Side-chain recognition of malonate decarboxylase acyl carrier protein by a minibinder

A surface that mixes charged and nonpolar groups poses a problem for any partner: covering its hydrocarbon is favorable, but taking water away from its charges carries a cost. The malonate decarboxylase acyl carrier protein from Pseudomonadota presented such a site, largely helical, with arginines and glutamates among its hydrophobic side chains. An 89-residue minibinder met it with two helices.

Target sequence: METLSFEFPAGQPPKGRALVGVVGSGDLEVLLEPGSPGKLSIQVVTSVNGASLRWKHLFERMFDGQTPPALSIDIHDFGATPGVVRLRLEQGFEEIGHD

Starting binder sequence: DNEMAFIIDEHMDLIKYTLATIEAGVEVEKAMRLFRSSVNRMNLSGLKLFLVNFKDYYERHARGKLNPEQRQMVEDLIAKVERLIRQKQ

This is the structural model for those sequences.
Amino acid sequence: METLSFEFPAGQPPKGRALVGVVGSGDLEVLLEPGSPGKLSIQVVTSVNGASLRWKHLFERMFDGQTPPALSIDIHDFGATPGVVRLRLEQGFEEIGHD
Amino acid sequence: DNEMAFIIDEHMDLIKYTLATIEAGVEVEKAMRLFRSSVNRMNLSGLKLFLVNFKDYYERHARGKLNPEQRQMVEDLIAKVERLIRQKQ
Repeated sequence: METLSFEFPAGQPPKGRALVGVVGSGDLEVLLEPGSPGKLSIQVVTSVNGASLRWKHLFERMFDGQTPPALSIDIHDFGATPGVVRLRLEQGFEEIGHD
Repeated sequence: DNEMAFIIDEHMDLIKYTLATIEAGVEVEKAMRLFRSSVNRMNLSGLKLFLVNFKDYYERHARGKLNPEQRQMVEDLIAKVERLIRQKQ
């Protein structure tokens, strides 16, 4: 298990929170909560060691040059591929933004 | 470590999810909103790559399984991606 942390510039915190995904092999659980204004914080606890650059590049593809909501995102990963991770994150953003 | 392969994987997962949901006819509007928010986040080079793979997968694997109304939904999503590309050029 590794614990990784990432930060990105962000806008204002939303009012809602979301929990998406499941605990299971090849999937992840994502908790999205309102964060400090101006900051998107992401913590990843992953069963896959040595993948920190893969996570960094994924988040950069998603958030560089963007103004996401100010969130505290907690990820528990059990070997998800980047495509599954991205889909779960987008599901979480949609749930928060819709309500 | 091939970042292009990861990017294509991300695109294909969204494409397959969206088309499968449209075919099933359950929670289609939610899937369409997810698609739109996802492509709105992409940059120009990502959108161009996405469009190529979206059209290819649709024509080869999905179009034949969809009725005319479902095909129109997908073609509207293709048109959305095309508009985003024009806007960012």

Nothing was measured at the bench; all structures and effects on binding were computed. Each candidate was compared with the parent sequence, the best design up to that point, and replaced it only if ranked higher.

(1) With L34V, predicted binding improved greatly. In the binder's second helix, Leu34 had rested against target Glu90 and Gln91. Valine kept both contacts and added Glu94, while binder Lys30 came against target Glu94 and binder Ser37 formed a hydrogen bond to target Glu90. The shorter side chain may have let the helix settle more snugly. The substitution was carried forward.

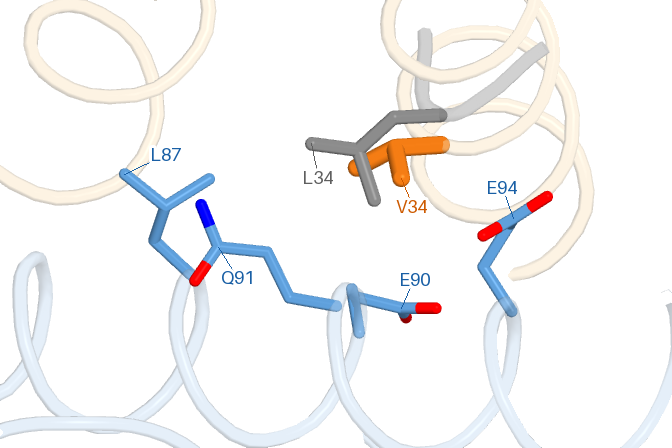
L34V beside target Leu87, Glu90, Gln91 and Glu94, with the old side chain gray, the new one orange and target residues blue. These views use one predicted model apiece and draw its polar contacts as dashes; a bond that most other predictions lack is treated as absent in the text.

(2) For the R41S candidate, the computed verdict was an impaired binder. Arg41, in the binder's second helix, had lain against target Glu90 and Phe93 and formed a salt bridge with the glutamate. Serine offered only a hydrogen bond to target Arg86, apparently poor compensation for an ion pair and a long packing surface. Arginine was retained.

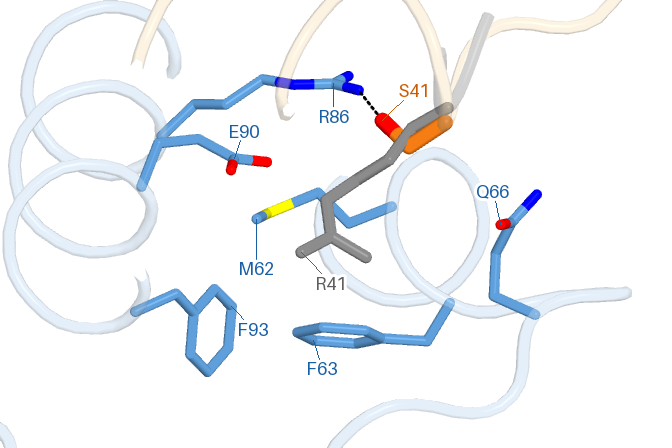
R41S with target Met62, Phe63, Gln66, Arg86, Glu90 and Phe93.

(3) R33M was predicted to be a large regression from the parent sequence. From the second helix, binder Arg33 had contacted target Glu94 and His98, pairing its charge with the former. Methionine is long and flexible but neutral, so loss of the salt bridge was a plausible cause, although the candidate could not be placed reliably on the target. It was set aside.

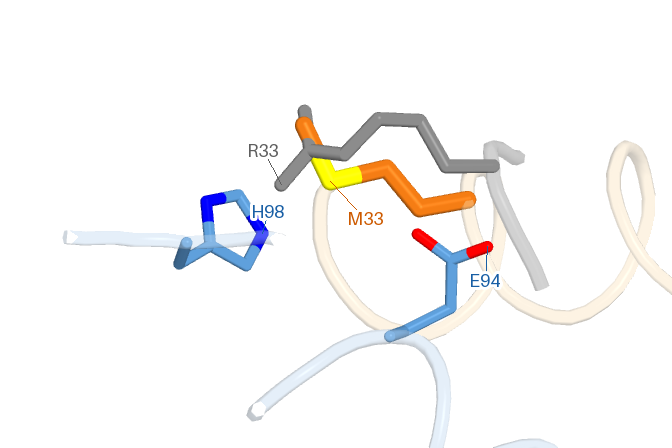
R33M with target Glu94 and His98.

(4) According to the model, E3Y probably lowered affinity. Glu3, in the binder's first helix, had made a hydrogen bond to target His57 and a salt bridge with target Arg61. Tyrosine lay against both but supplied neither polar interaction. Binder Asp1 picked up a hydrogen bond to the histidine, and binder Lys30 lost contact with target Glu94. Aromatic packing seemed insufficient to replace the charge, and glutamate stayed.

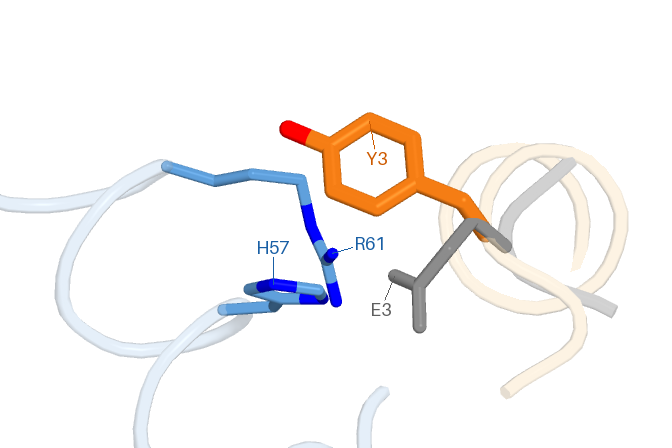
E3Y with target His57 and Arg61.

(5) The candidate carrying F6R fell far short of the parent sequence in predicted binding. Binder Phe6, in the first helix, had rested on target Arg54 and Pro82. No dependable arrangement of the new complex emerged, so repulsion between the introduced arginine and target Arg54 remained an inference. The substitution was dropped.

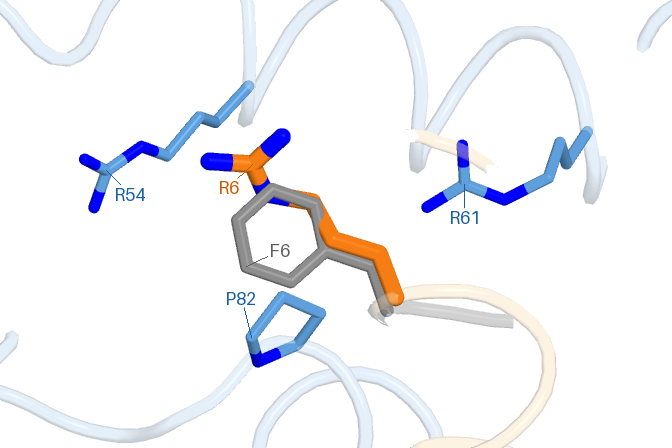
F6R with target Arg54, Arg61 and Pro82.

(6) With S37V, modelled binding weakened sharply. Binder Ser37, in the second helix, had hydrogen-bonded to target Glu90, which valine only grazed, and binder Lys30 lost its contact with target Glu94. Valine appeared to surrender a polar interaction without reaching far enough to pack in return. The parent sequence stood.

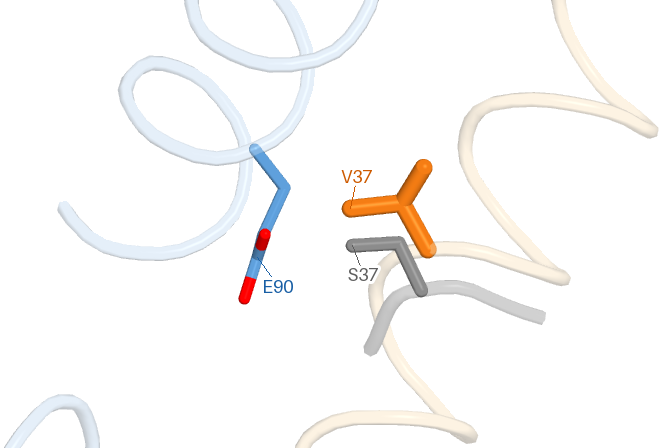
S37V with target Glu90.

(7) The prediction for V26R was a roughly equivalent binder. Position 26 lay in a binder loop, where neither valine nor arginine held a lasting contact with the target. That probably explained why so large a change in size and charge mattered little. It was not adopted.

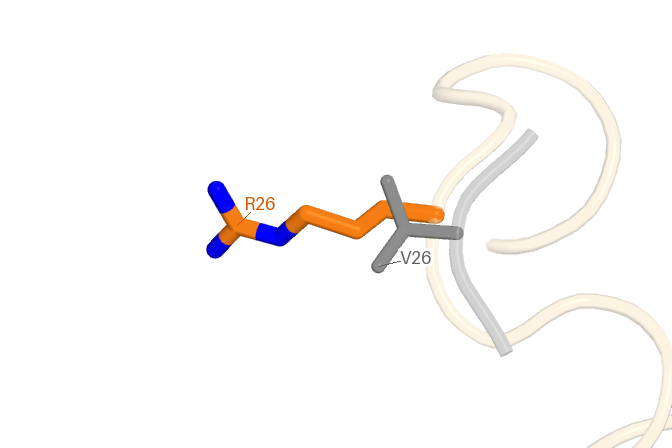
V26R, with no target residue near enough to be drawn.

(8) F6D was computed to be an improvement on the parent sequence. Where the phenyl ring had lain against target Arg54 and Pro82, aspartate formed a salt bridge with the arginine and still touched the proline. Charge complementarity at this first-helix position apparently outweighed the loss of both the ring and a hydrogen bond from binder Glu3 to target His57. F6D joined L34V in the parent sequence.

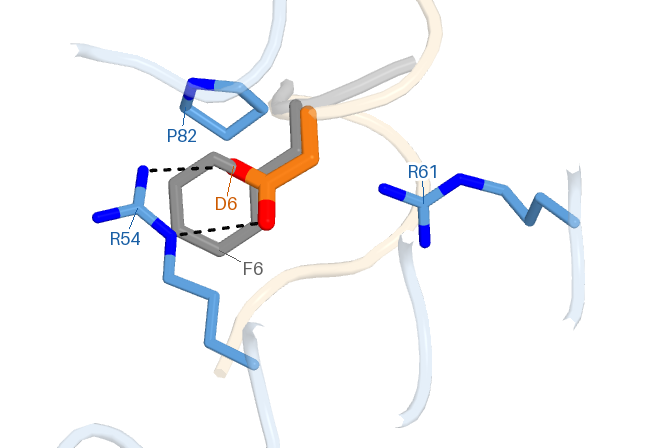
F6D with target Arg54, Arg61 and Pro82.

(9) The model indicated that V34N probably reduced affinity severely. In this parent sequence, binder Val34 had fitted against target Gln91 and Glu94; with asparagine, the binding geometry was uncertain. The two side chains are similar in size, which suggested that this second-helix position could not repay the cost of stripping water from an amide. Valine was kept.

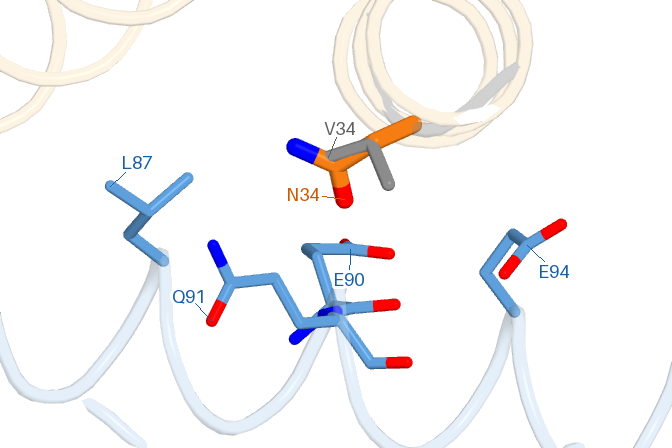
V34N laid onto the earlier design's pose, with target Leu87, Glu90, Gln91 and Glu94.

(10) The binder bearing K30N underperformed the parent sequence in modelled binding. Lys30, in the binder's second helix, had only brushed target Glu94 and Glu95, and asparagine made no persistent contact. Because opposite charges attract without close packing, the lysine may have contributed more than its light touch implied. It remained in place.

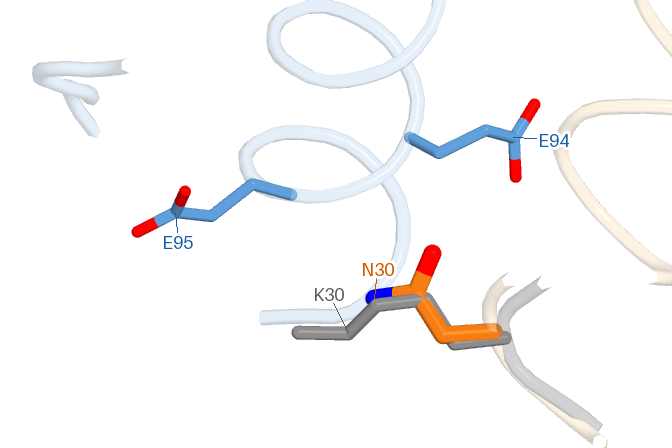
K30N with target Glu94 and Glu95.

(11) With E69K, predicted binding held about steady. Neither side chain engaged the target from this position in the binder's fourth helix, consistent with indifference to a charge reversal. Binder Glu10 gained a contact with target Leu58, to no evident benefit, and the substitution was not kept.

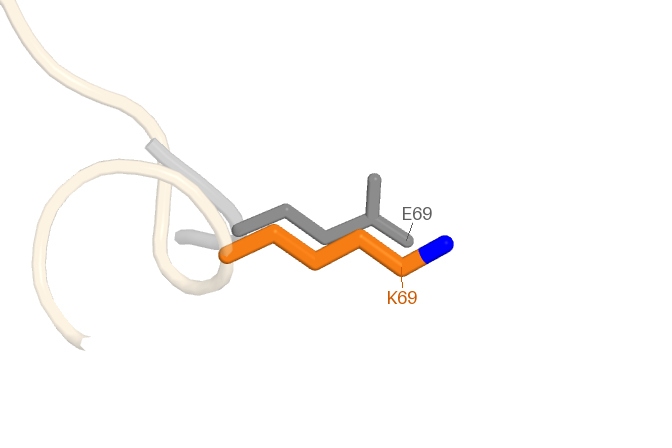
E69K, with no target residue close enough to appear.

(12) For D6E, the computed verdict was a strongly impaired binder. Glutamate preserved the contact with target Pro82, but its salt bridge went to target Arg61 instead of Arg54, and binder Glu3 no longer packed against target His57. One extra methylene had redirected the charge toward an arginine that binder Glu3 and Glu10 had served from the start. Position 6 thus seemed to depend on where the carboxylate sat, and aspartate was retained.

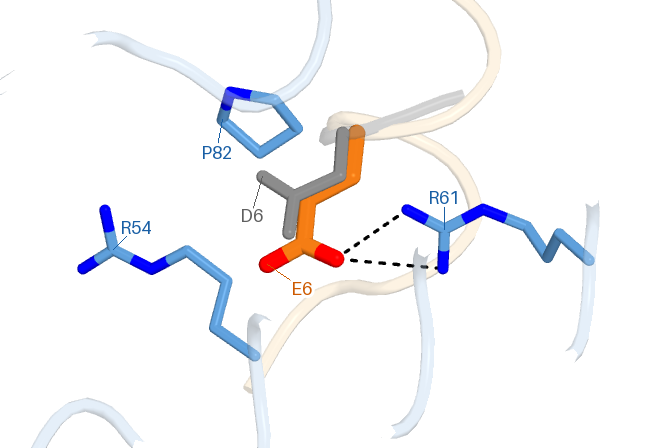
D6E with target Arg54, Arg61 and Pro82.

(13) V34L, which restored the starting residue, was a predicted regression from the parent sequence. Leucine itself touched target Glu90, Gln91 and Glu94, but its neighbors along the second helix suffered. Binder Arg33 lost its packing against target Glu94, binder Ser37 its hydrogen bond to target Glu90, and binder Arg41 its contact with target Phe93. The extra bulk plausibly held the helix away, so valine stayed.

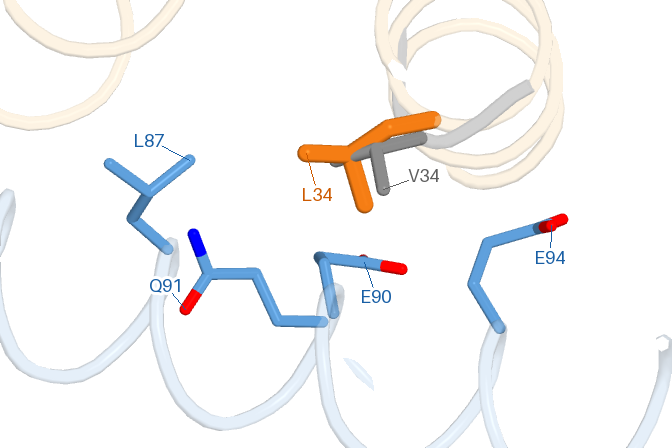
V34L with target Leu87, Glu90, Gln91 and Glu94.

(14) By the model's estimate, T21V probably left affinity much as it was. The substitution exchanged a hydroxyl for a methyl group in the binder's first helix, but neither residue maintained contact with the target, so there was presumably little to gain. Threonine was kept.

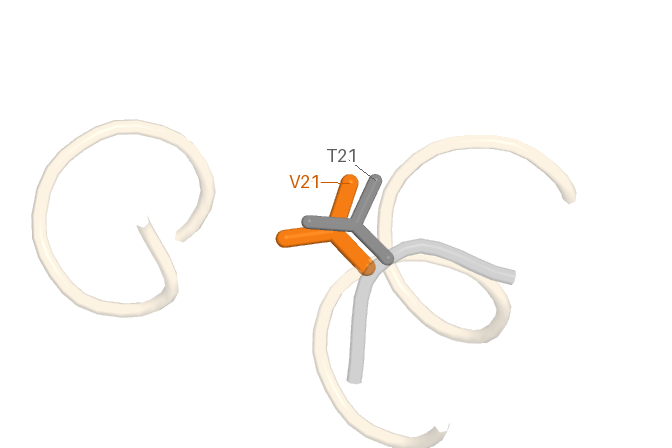
T21V, with no target residue within drawing range.

(15) The candidate carrying S37I outperformed the parent sequence in predicted binding. Isoleucine gave up serine's hydrogen bond to target Glu90 and settled against target Phe93 and Glu94. Binder Arg41 shifted too, leaving target Phe93 to touch Met62, make a backbone hydrogen bond with Gln66 and approach the like charge of Arg86. Isoleucine's additional carbon may have reached a surface that valine could not, although valine had been tried before F6D entered the sequence. S37I was carried forward.

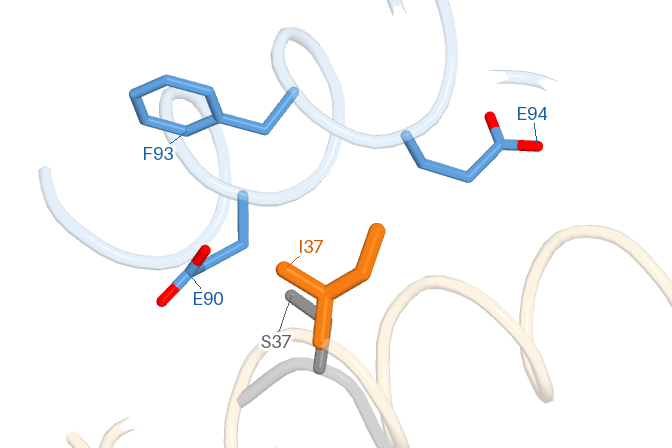
S37I with target Glu90, Phe93 and Glu94.

(16) With D13V, computed binding improved. Binder Asp13, in the first helix, had touched target Gly83 and hydrogen-bonded to the backbone of target Val84. Valine lay against both residues and target Leu87, although binder Ile37 lost its contact with target Phe93. This nonpolar patch probably suited a hydrocarbon better than a carboxylate, even at the price of a hydrogen bond. D13V entered the parent sequence.

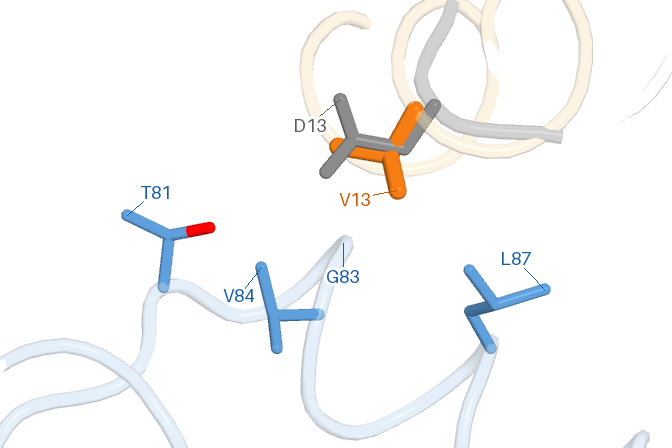
D13V with target Thr81, Gly83, Val84 and Leu87.

(17) The modelled verdict on D1N was an essentially equivalent binder. Asp1, at the binder's amino terminus, had hydrogen-bonded to target His57, whereas asparagine found no regular partner. Binder Ile37 and Arg41 both regained contact with target Phe93. Either the changes offset one another or the terminal bond was worth little; the contacts did not settle which. Aspartate stayed.

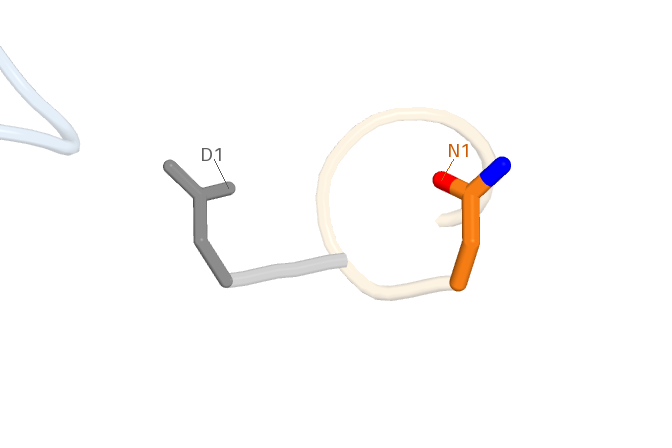
D1N, with the old binder laid onto the new pose and no target residue near enough to be drawn.

(18) I7L brought no appreciable predicted change from the parent sequence. Binder Ile7, in the first helix, had rested against target Arg61, which leucine only skimmed. Meanwhile binder Glu3 recovered its hydrogen bond to target His57, and binder Ile37 its contact with target Phe93, perhaps balancing the looser fit. The substitution was not adopted.

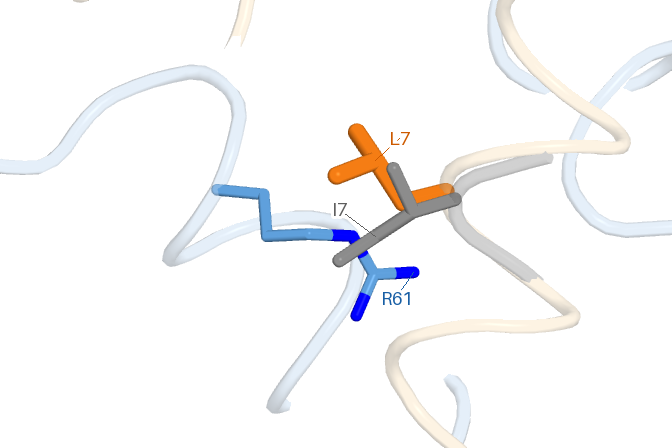
I7L with target Arg61.

The best design in the series was candidate 16, which combined F6D, D13V, L34V and S37I. Its predicted binding ranked far above that of the starting sequence, and its interface was modelled with confidence.

Final binder sequence: DNEMADIIDEHMVLIKYTLATIEAGVEVEKAMRVFRISVNRMNLSGLKLFLVNFKDYYERHARGKLNPEQRQMVEDLIAKVERLIRQKQ

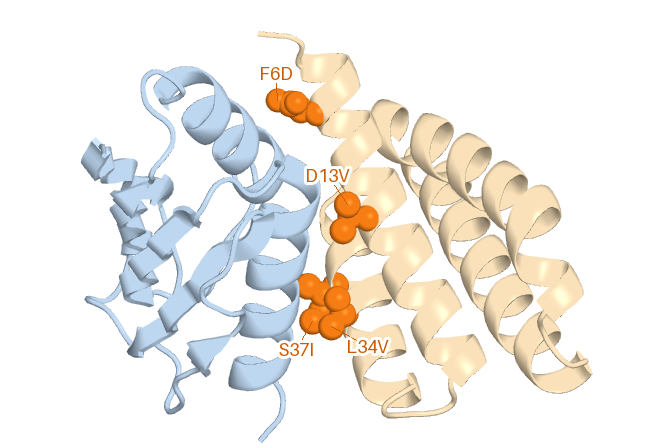
The whole final complex, with the target pale blue, the binder pale orange and the side chains that differ from the start as orange spheres.

Along the binder's first helix, the predictions favored acids facing the target's arginines: Glu3 toward target Arg61, and the short Asp6 toward target Arg54. Binder Glu10 bridged target Arg61 and Arg86, although it was never varied. Farther along, the preference turned nonpolar, with binder Val13 covering target Gly83, Val84 and Leu87. Binder Tyr17, also unvaried, shared that leucine.

Along the second helix, the favored charge was reversed. Binder Lys30 and Arg33 faced target Glu94, and binder Arg41 paired with target Glu90. Between these bases, the predictions favored hydrophobic side chains of particular sizes, a compact valine at 34 and the longer isoleucine at 37. The substitutions tried at binder positions 1, 7, 21, 26 and 69 made little difference.

The changes to avoid, on these predictions, were removing the charge at binder positions 3, 30, 33 or 41, and placing arginine or glutamate at 6, leucine or asparagine at 34, or valine at 37. Matching charge and polarity was only part of the fit, since at positions 6, 34 and 37 a single carbon separated a favored side chain from a disfavored one.